# Fitting a minibinder to a polynucleotide kinase

The surface covered by this binder lay along two helices of its target, a polynucleotide kinase from Chitinophagaceae, and spread onto the neighbouring loops. It was largely hydrophobic, with charged side chains around the edge. The binder was a miniprotein of 63 residues in three helices. All the structures and binding outcomes here came from computation, and none was measured.

The target sequence, possibly a single domain of the enzyme: MQKYVLLDIDGVMVPASGWKPVELHPDGFYMFNRLAQKNLGRILMETGASVILTTTHRGRYKNDEWREVFRRRFQFAVNVQTIDDVYPKVIARKSFIPQPGTVTCIDSGSKKREHSRFCDVVGWLAMYGENRYVIIDDDTSLDALPAAVKRRWVKTSPAIGLNDEAAEKALTILNEF

The starting binder: MKFGGIPVTKKELKRLKKAVKEVRKEYGDSLTETKVIAAAFLIVAFETGDFDKFFAYLEKVAN

The predicted pose of the binder on its target:
Amino acid sequence: MQKYVLLDIDGVMVPASGWKPVELHPDGFYMFNRLAQKNLGRILMETGASVILTTTHRGRYKNDEWREVFRRRFQFAVNVQTIDDVYPKVIARKSFIPQPGTVTCIDSGSKKREHSRFCDVVGWLAMYGENRYVIIDDDTSLDALPAAVKRRWVKTSPAIGLNDEAAEKALTILNEF
Amino acid sequence: MKFGGIPVTKKELKRLKKAVKEVRKEYGDSLTETKVIAAAFLIVAFETGDFDKFFAYLEKVAN
Repeated sequence: MQKYVLLDIDGVMVPASGWKPVELHPDGFYMFNRLAQKNLGRILMETGASVILTTTHRGRYKNDEWREVFRRRFQFAVNVQTIDDVYPKVIARKSFIPQPGTVTCIDSGSKKREHSRFCDVVGWLAMYGENRYVIIDDDTSLDALPAAVKRRWVKTSPAIGLNDEAAEKALTILNEF
Repeated sequence: MKFGGIPVTKKELKRLKKAVKEVRKEYGDSLTETKVIAAAFLIVAFETGDFDKFFAYLEKVAN
């Protein structure tokens, strides 16, 4: 039984401070908030979960490069991959179809792609939804998920991120039978 | 009518069968039948804006 953390970075590992640039690690990516880093490290060590990156930054690096970004920050190997690696291409093409009056999965096709976290999550669920997982994310598009999936969502406050309370919720969700 | 054990309309079944063909064309035999069916429900959900049957299927296969 595999366990997964669907992990956002902005508003989770890197609290939102508006559009002001965040401090950079010597490797060129963001420094993680100290408390959020401690808390994610605890979650991963206690559960053995793999990280699925949902962040808008996910296209910046290949999976092996992301593993090094995490290894440098955590002092242990983290199994990391982007959600794009598991997102079915046939589903990605369909996600450009507008939905009337609801949460949209729109990448407009003829304009800059609009990134919906709901679309990323449901695409992952089609392939891996039978596994134990937690979603750690501040994105309000996830409010449209059904209760059964929302029970696995730790909604962070973007100004706070992955604090002790959010980490305890994530651990409970990953350890639930 | 049922698809993956979920009640569907005749119109939905036609869309779902088309979606299965698209998934299998892209993935061949690399996906389990459960994943093919889930992907088909999701494709139809994106076409219609109604995700209820996709999520019902996910709940069913989670036991």

At the start, the binder's first helix lay beside the target's Lys89 to Lys94. Its second reached from the target's Ile91 across to Met127, and its third ran from Phe118 towards Pro146. A script chose the swaps, and each trial was compared with the best design up to that point, which we will call the reference.

## Trial 1. Leu42Phe and Ile43Thr

When Leu42Phe and Ile43Thr were applied to the binder, binding was predicted to go down sharply. These neighbours on the second helix had made close hydrophobic contacts, Leu42 with the target's Ile91 and Val122, and Ile43 with Val90 and Ile91. The variant could not be placed on the target with confidence, so we had no new contacts to read. Extra bulk at 42, a smaller polar group at 43, or both may have spoiled the fit.

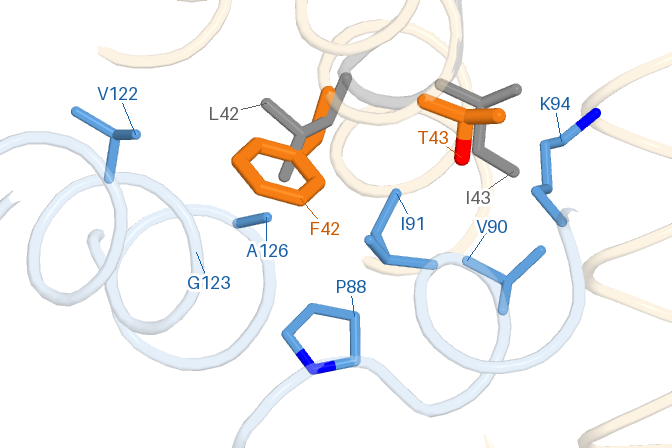
Leu42Phe and Ile43Thr near target Val90, Ile91 and Val122, with old side chains in gray, new ones in orange and target residues in blue. Only one of the repeated predictions is pictured each time, with dashes for its possible hydrogen bonds; the discussion ignores those that don't recur across predictions.

## Trial 2. Tyr27Met and Phe55Leu

Predicted binding after Tyr27Met and Phe55Leu deteriorated. On the first helix, Tyr27 had hydrogen-bonded to the backbone of the target's Lys89; methionine lacked the hydroxyl and leaned on Pro88 instead. On the third, Phe55 had spanned the target's Phe118, Val122, Leu145, Pro146 and Val149, whereas leucine reached only Pro146. Either loss could have mattered.

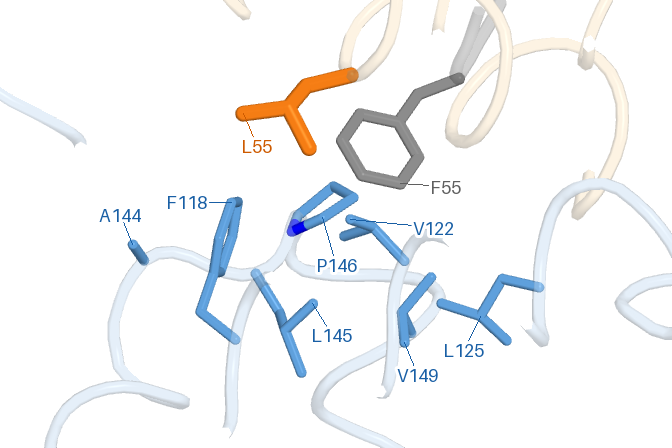
Phe55Leu beside target Phe118, Val122, Leu145, Pro146 and Val149.

## Trial 3. Arg15Lys

The computed effect of Arg15Lys on binding, judged against the reference, was neutral. Neither side chain at this first-helix position kept up any contact with the target, and the positive charge was preserved. Elsewhere, the binder's Ala39 came against the target's Ile91, to no evident benefit.

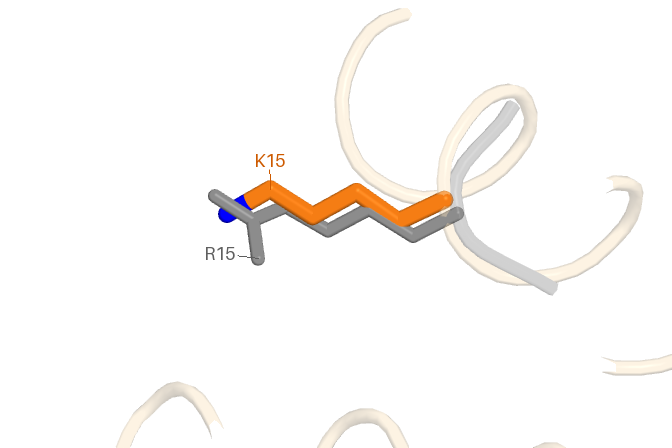
Arg15Lys, with no target residue near enough to be drawn.

## Trial 4. Glu22Lys

With Glu22Lys introduced, the predicted verdict for binding was essentially no change. Reversing this charge on the first helix removed a salt bridge to the target's Lys94, and the lysine only grazed Val90. The binder's Glu26 also lost its bridge to Arg93, while Tyr27 gained contact with Val90. These charge pairs apparently contributed little, as is common where water competes for them.

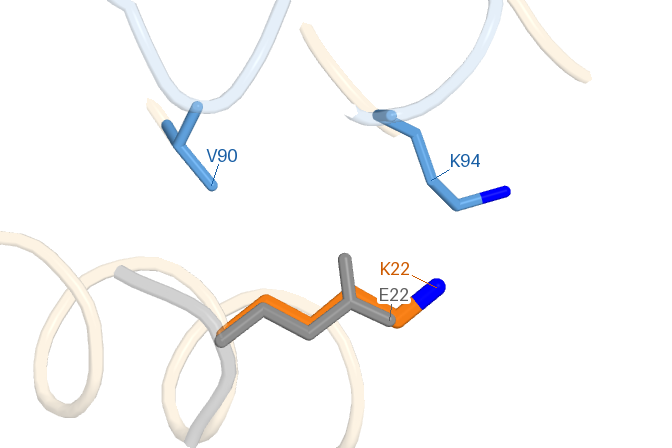
Glu22Lys beside target Val90 and Lys94.

## Trial 5. Ile43Asn and Glu59Tyr

When Ile43Asn and Glu59Tyr were applied, modelled binding went down. Asparagine gave up isoleucine's hold on the target's Val90 and Ile91 and met Phe96 instead, and the binder's Glu26 slipped off Lys89. On the third helix, Glu59 had hardly reached the target's Ala148, and tyrosine found no lasting partner. A polar amide among hydrophobic neighbours at 43 seemed the likelier cause, though it was not tested alone.

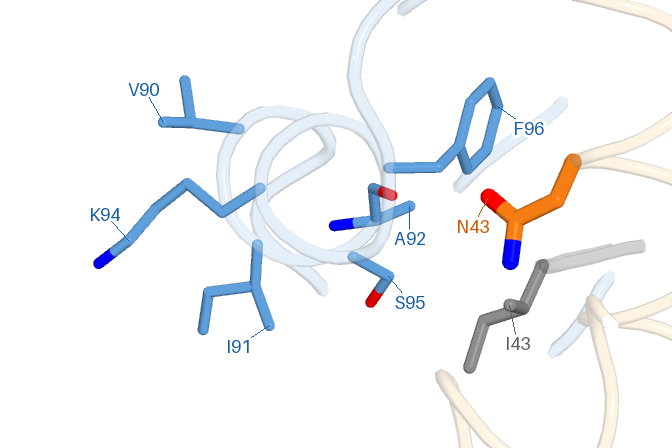
Ile43Asn with target Val90, Ile91 and Phe96.

## Trial 6. Lys35Arg and Phe46Tyr

Expected binding after Lys35Arg and Phe46Tyr, both on the second helix, weakened. Arginine kept lysine's contact and backbone hydrogen bond with the target's Met127, made the same interactions with Ala126, and formed a salt bridge to Glu130. Tyrosine retained phenylalanine's partners Ile91, Cys105 and Cys119, and added Lys94, Ser95 and a hydrogen bond to the Cys119 backbone, but left Val122. So richer contacts did not guarantee a better prediction. Perhaps burying the hydroxyl cost more than it returned.

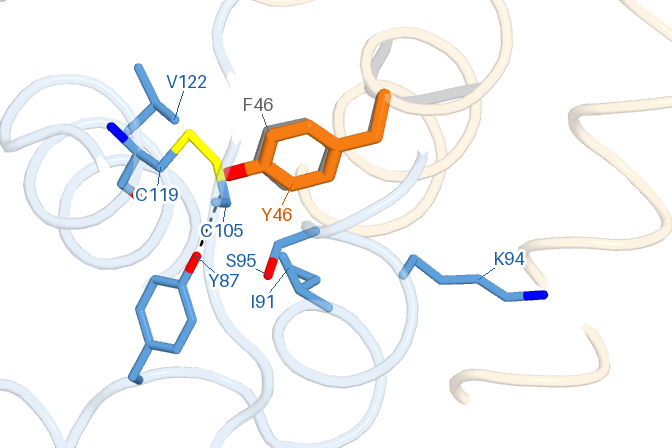
Phe46Tyr among target Ile91, Lys94, Ser95, Cys105, Cys119 and Val122.

## Trial 7. Val23Ile and Phe54Met

The predicted effect of Val23Ile and Phe54Met was a large reduction in binding. Position 23, on the first helix, just brushed the target's Val90 with either side chain. The visible change came on the third helix, where Phe54 had covered the target's Val122, Leu125 and Ala126, and methionine held only Val122. A flexible chain was probably a poor substitute for a broad ring there.

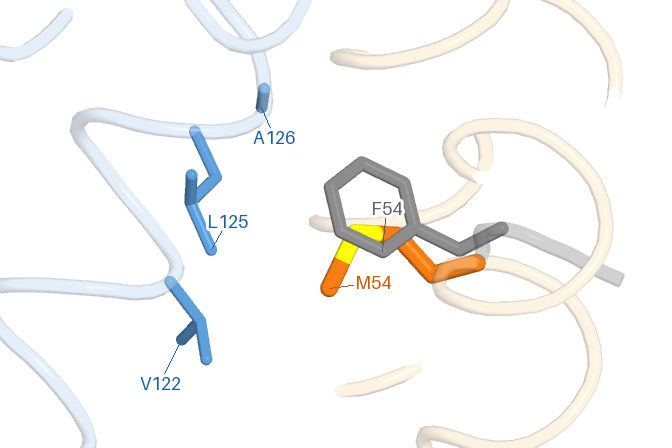
Phe54Met facing target Val122, Leu125 and Ala126.

## Trial 8. Leu31Lys and Phe46Val

With Leu31Lys and Phe46Val introduced, the computed verdict was severe impairment. In the loop after the first helix, lysine still lay against the target's Met127, as leucine had. Valine at 46, however, kept Cys105 and lost Ile91, Cys119 and Val122, presumably leaving the ring's space unfilled. The binder's Arg15 also came near the target's Lys94, a potentially repulsive pairing.

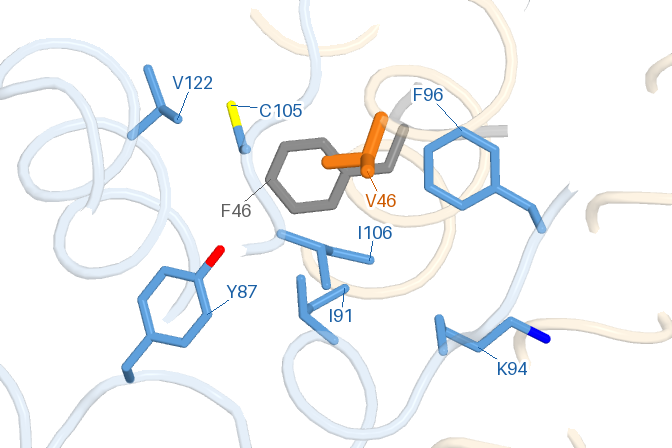
Phe46Val near target Ile91, Cys105 and Val122.

## Trial 9. Lys35Arg and Leu42Ile

When Lys35Arg and Leu42Ile were applied, binding was predicted to fall steeply. Arginine again added bonds to the target's Ala126 backbone and to Glu130. Isoleucine kept Ile91 and Val122 and reached Ala126, but its neighbours shifted: the binder's Ile43 lost Ile91, and Phe54 lost Val122 as Phe51 gained it. Branching closer to the backbone may have disturbed the packing, although arginine could not be cleared of a part in it.

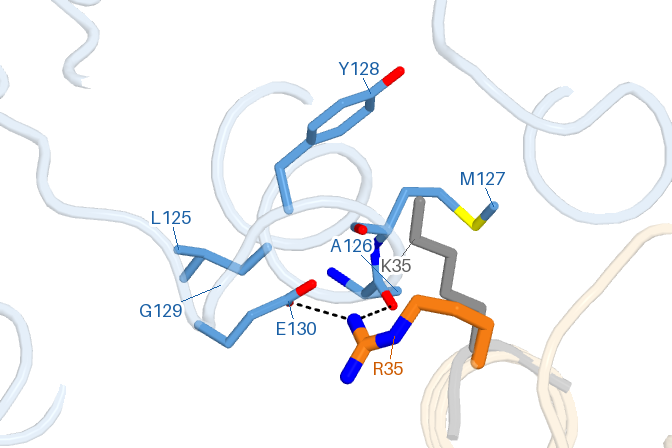
Lys35Arg beside target Ala126, Met127 and Glu130.

## Trial 10. Ala38Phe and Phe46Tyr

Modelled binding after Ala38Phe and Phe46Tyr deteriorated greatly. At 38, on the second helix, the large ring touched only the target's Ala126, just as alanine had, and may have crowded the interface. Tyrosine at 46 kept Ile91 and Cys105 and met Phe96, but lost Cys119 and, once again, Val122. The binder's Leu58 gained contact with the target's Gly129, which evidently did not compensate.

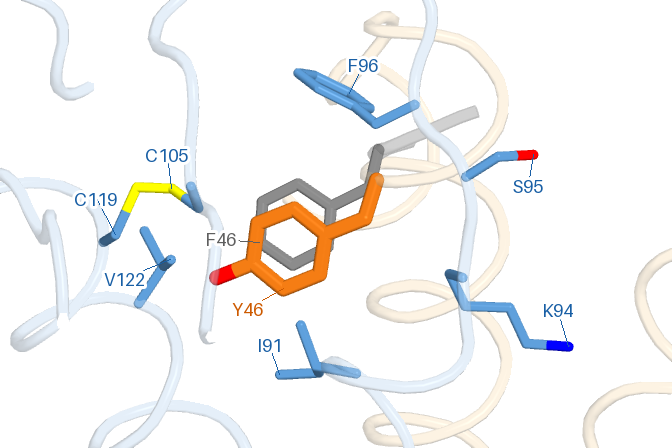
Phe46Tyr with target Ile91, Phe96, Cys105, Cys119 and Val122.

## Trial 11. Lys35Gln and Ala62Tyr

The effect of Lys35Gln and Ala62Tyr on predicted binding was an improvement. Glutamine preserved both the contact with the target's Met127 and the hydrogen bond to its backbone. At the end of the third helix, where Ala62 had no regular partner, tyrosine lay over the target's Gly129 and Glu130 and hydrogen-bonded to the Ala126 backbone. That new foothold plausibly outweighed the loss of contacts from the binder's Glu26 to Lys89 and Phe55 to Val149. Both swaps passed into the reference.

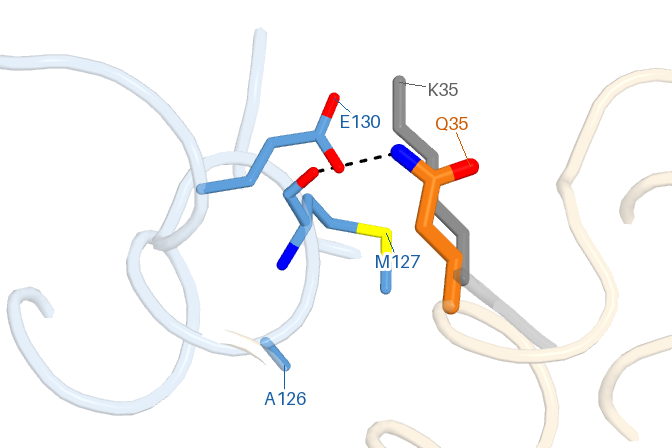
Lys35Gln beside target Ala126, Met127 and Glu130.

## Trial 12. Lys17Glu and Gln35Lys

With Lys17Glu and Gln35Lys introduced, the modelled verdict was improvement. Position 17, on the first helix, stayed clear of the target, and the restored lysine at 35 engaged the target's Met127 as glutamine had. The contacts therefore did not explain the gain, and neither swap could take the credit. Both were carried forward, alongside Tyr62.

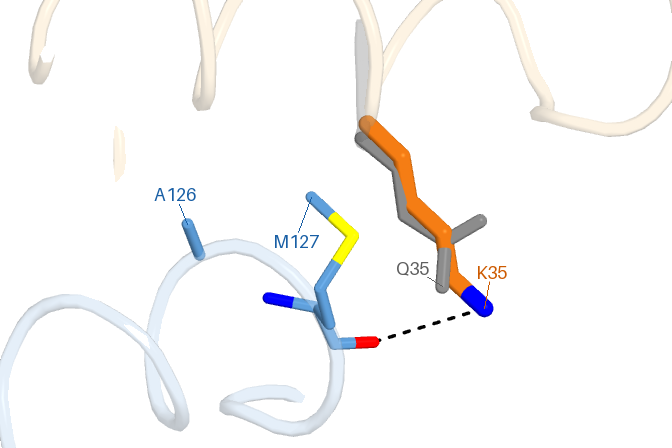
Gln35Lys next to target Ala126 and Met127.

## Trial 13. Glu22Pro

When Glu22Pro was applied, predicted binding stayed about flat. The salt bridge to the target's Lys94 gave way to a contact with Val90. Proline often disrupts a helix, yet here it was tolerated, and the bridge again looked dispensable. The reference kept glutamate.

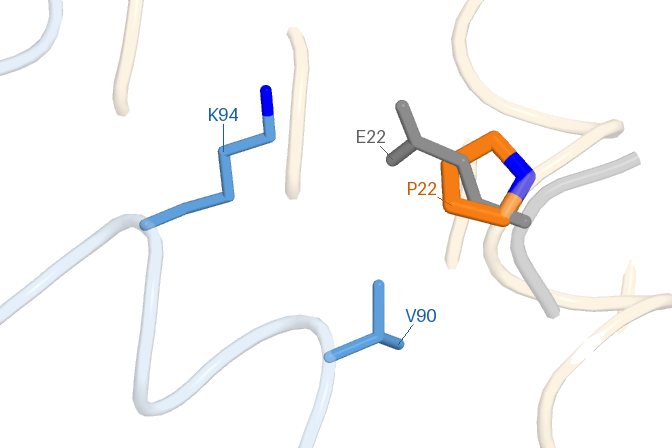
Glu22Pro near target Val90 and Lys94.

## Trial 14. Leu42Phe and Phe55Leu

Computed binding after Leu42Phe and Phe55Leu worsened markedly. The ring at 42 kept the target's Ile91 and Val122 and extended to Tyr87, Pro88 and Gly123, while leucine at 55 again held only Pro146. Elsewhere in the binder, Tyr27 left Pro88, Phe51 gained Val122, and Arg15 approached the like-charged Lys94. The pair may have overfilled one site while underfilling another.

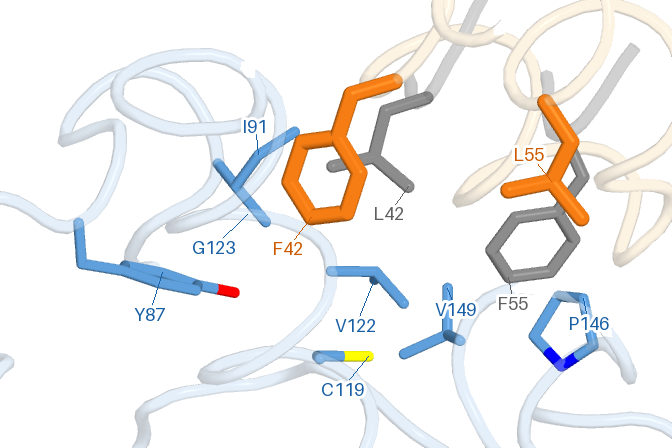
Leu42Phe and Phe55Leu with target Tyr87, Ile91, Val122, Gly123 and Pro146.

## Trial 15. Phe55Asn

Judged against the reference, the predicted effect of Phe55Asn was a large reduction. Asparagine retained the target's Pro146 but lost Phe118, Val122 and Leu145. The binder's Glu59 picked up Pro146 and a hydrogen bond to the Ala147 backbone, without rescuing the result. This swap isolated position 55 and, in line with both leucine variants, suggested that the patch needed a large hydrophobic side chain.

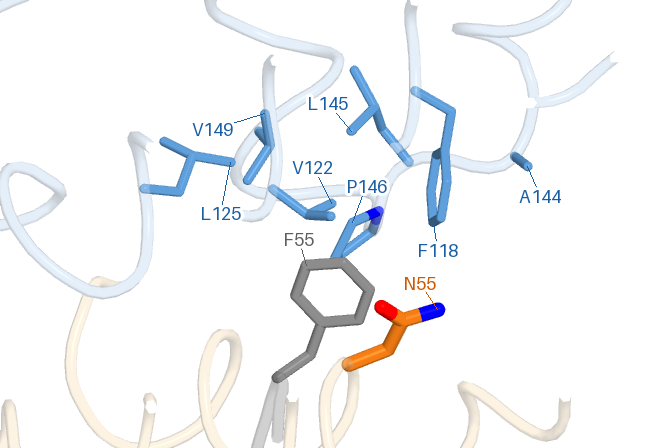
Phe55Asn facing target Phe118, Val122, Leu145 and Pro146.

## Trial 16. Ala39Leu

With Ala39Leu introduced, the expected verdict for binding was improvement. On the second helix, Ala39 had touched only the target's Ile91. Leucine traded that for Pro88, Val90, Ala126 and Met127, bridging the two sides of the site. The binder's Tyr27 lost Pro88 and Leu31 lost Met127, but filling this space with a nonpolar side chain apparently counted for more. Leu39 joined the reference.

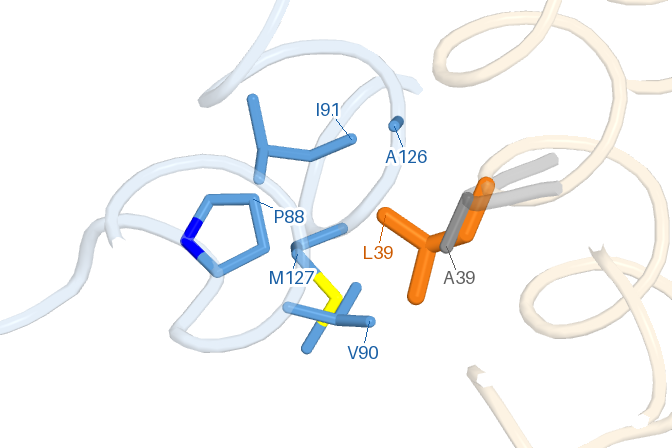
Ala39Leu among target Pro88, Val90, Ile91, Ala126 and Met127.

## Trial 17. Lys35Leu

When Lys35Leu was applied, binding was predicted to drop sharply. Leucine still rested against the target's Met127 but could not hydrogen-bond to its backbone, and the binder's Leu39 lost Ala126. Lysine, glutamine and arginine had all made that bond, so its loss was a plausible cause.

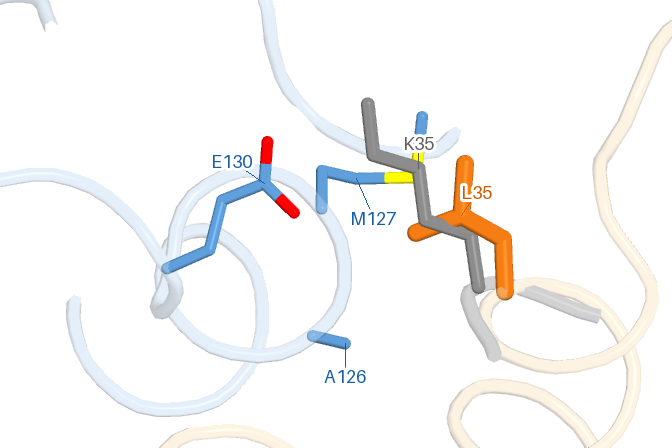
Lys35Leu beside target Ala126, Met127 and Glu130.

## The final design and what the target favored

The best design overall came from trial 16 and differed from the start by Lys17Glu, Ala39Leu and Ala62Tyr. Its predicted binding was far better than the starting binder's, and its interface was modelled with confidence.

The final sequence: MKFGGIPVTKKELKRLEKAVKEVRKEYGDSLTETKVIALAFLIVAFETGDFDKFFAYLEKVYN

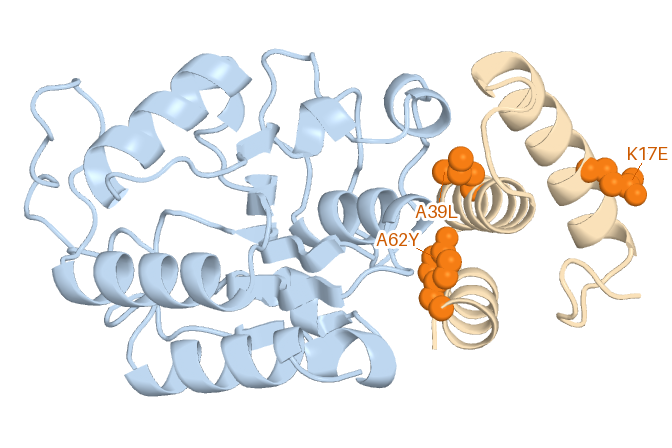
The whole final complex, with the target in pale blue, the binder in pale orange and the side chains changed from the start as orange spheres.

The predictions favored a closely fitted hydrophobic core around the target's Val90, Ile91, Val122 and Ala126. The binder supplied it with leucine at 39 and 42, isoleucine at 43, and phenylalanine at 46, 54 and 55. The evidence was cleanest at 39 and 55, since the other core positions were changed only in pairs.

At the edge, the predictions favored side chains able to hydrogen-bond to the target's backbone: lysine at binder position 35 for Met127 and, less certainly, tyrosine at 62 for Ala126 and at 27 for Lys89. The salt bridge from position 22 appeared optional, and those added by arginine at 35 never accompanied a gain.

What the predictions argued against was shrinking the core rings, putting polar groups at 43, 46 or 55, adding bulk at 38 or 42, moving the branch at 42, and placing a purely hydrophobic side chain at 35.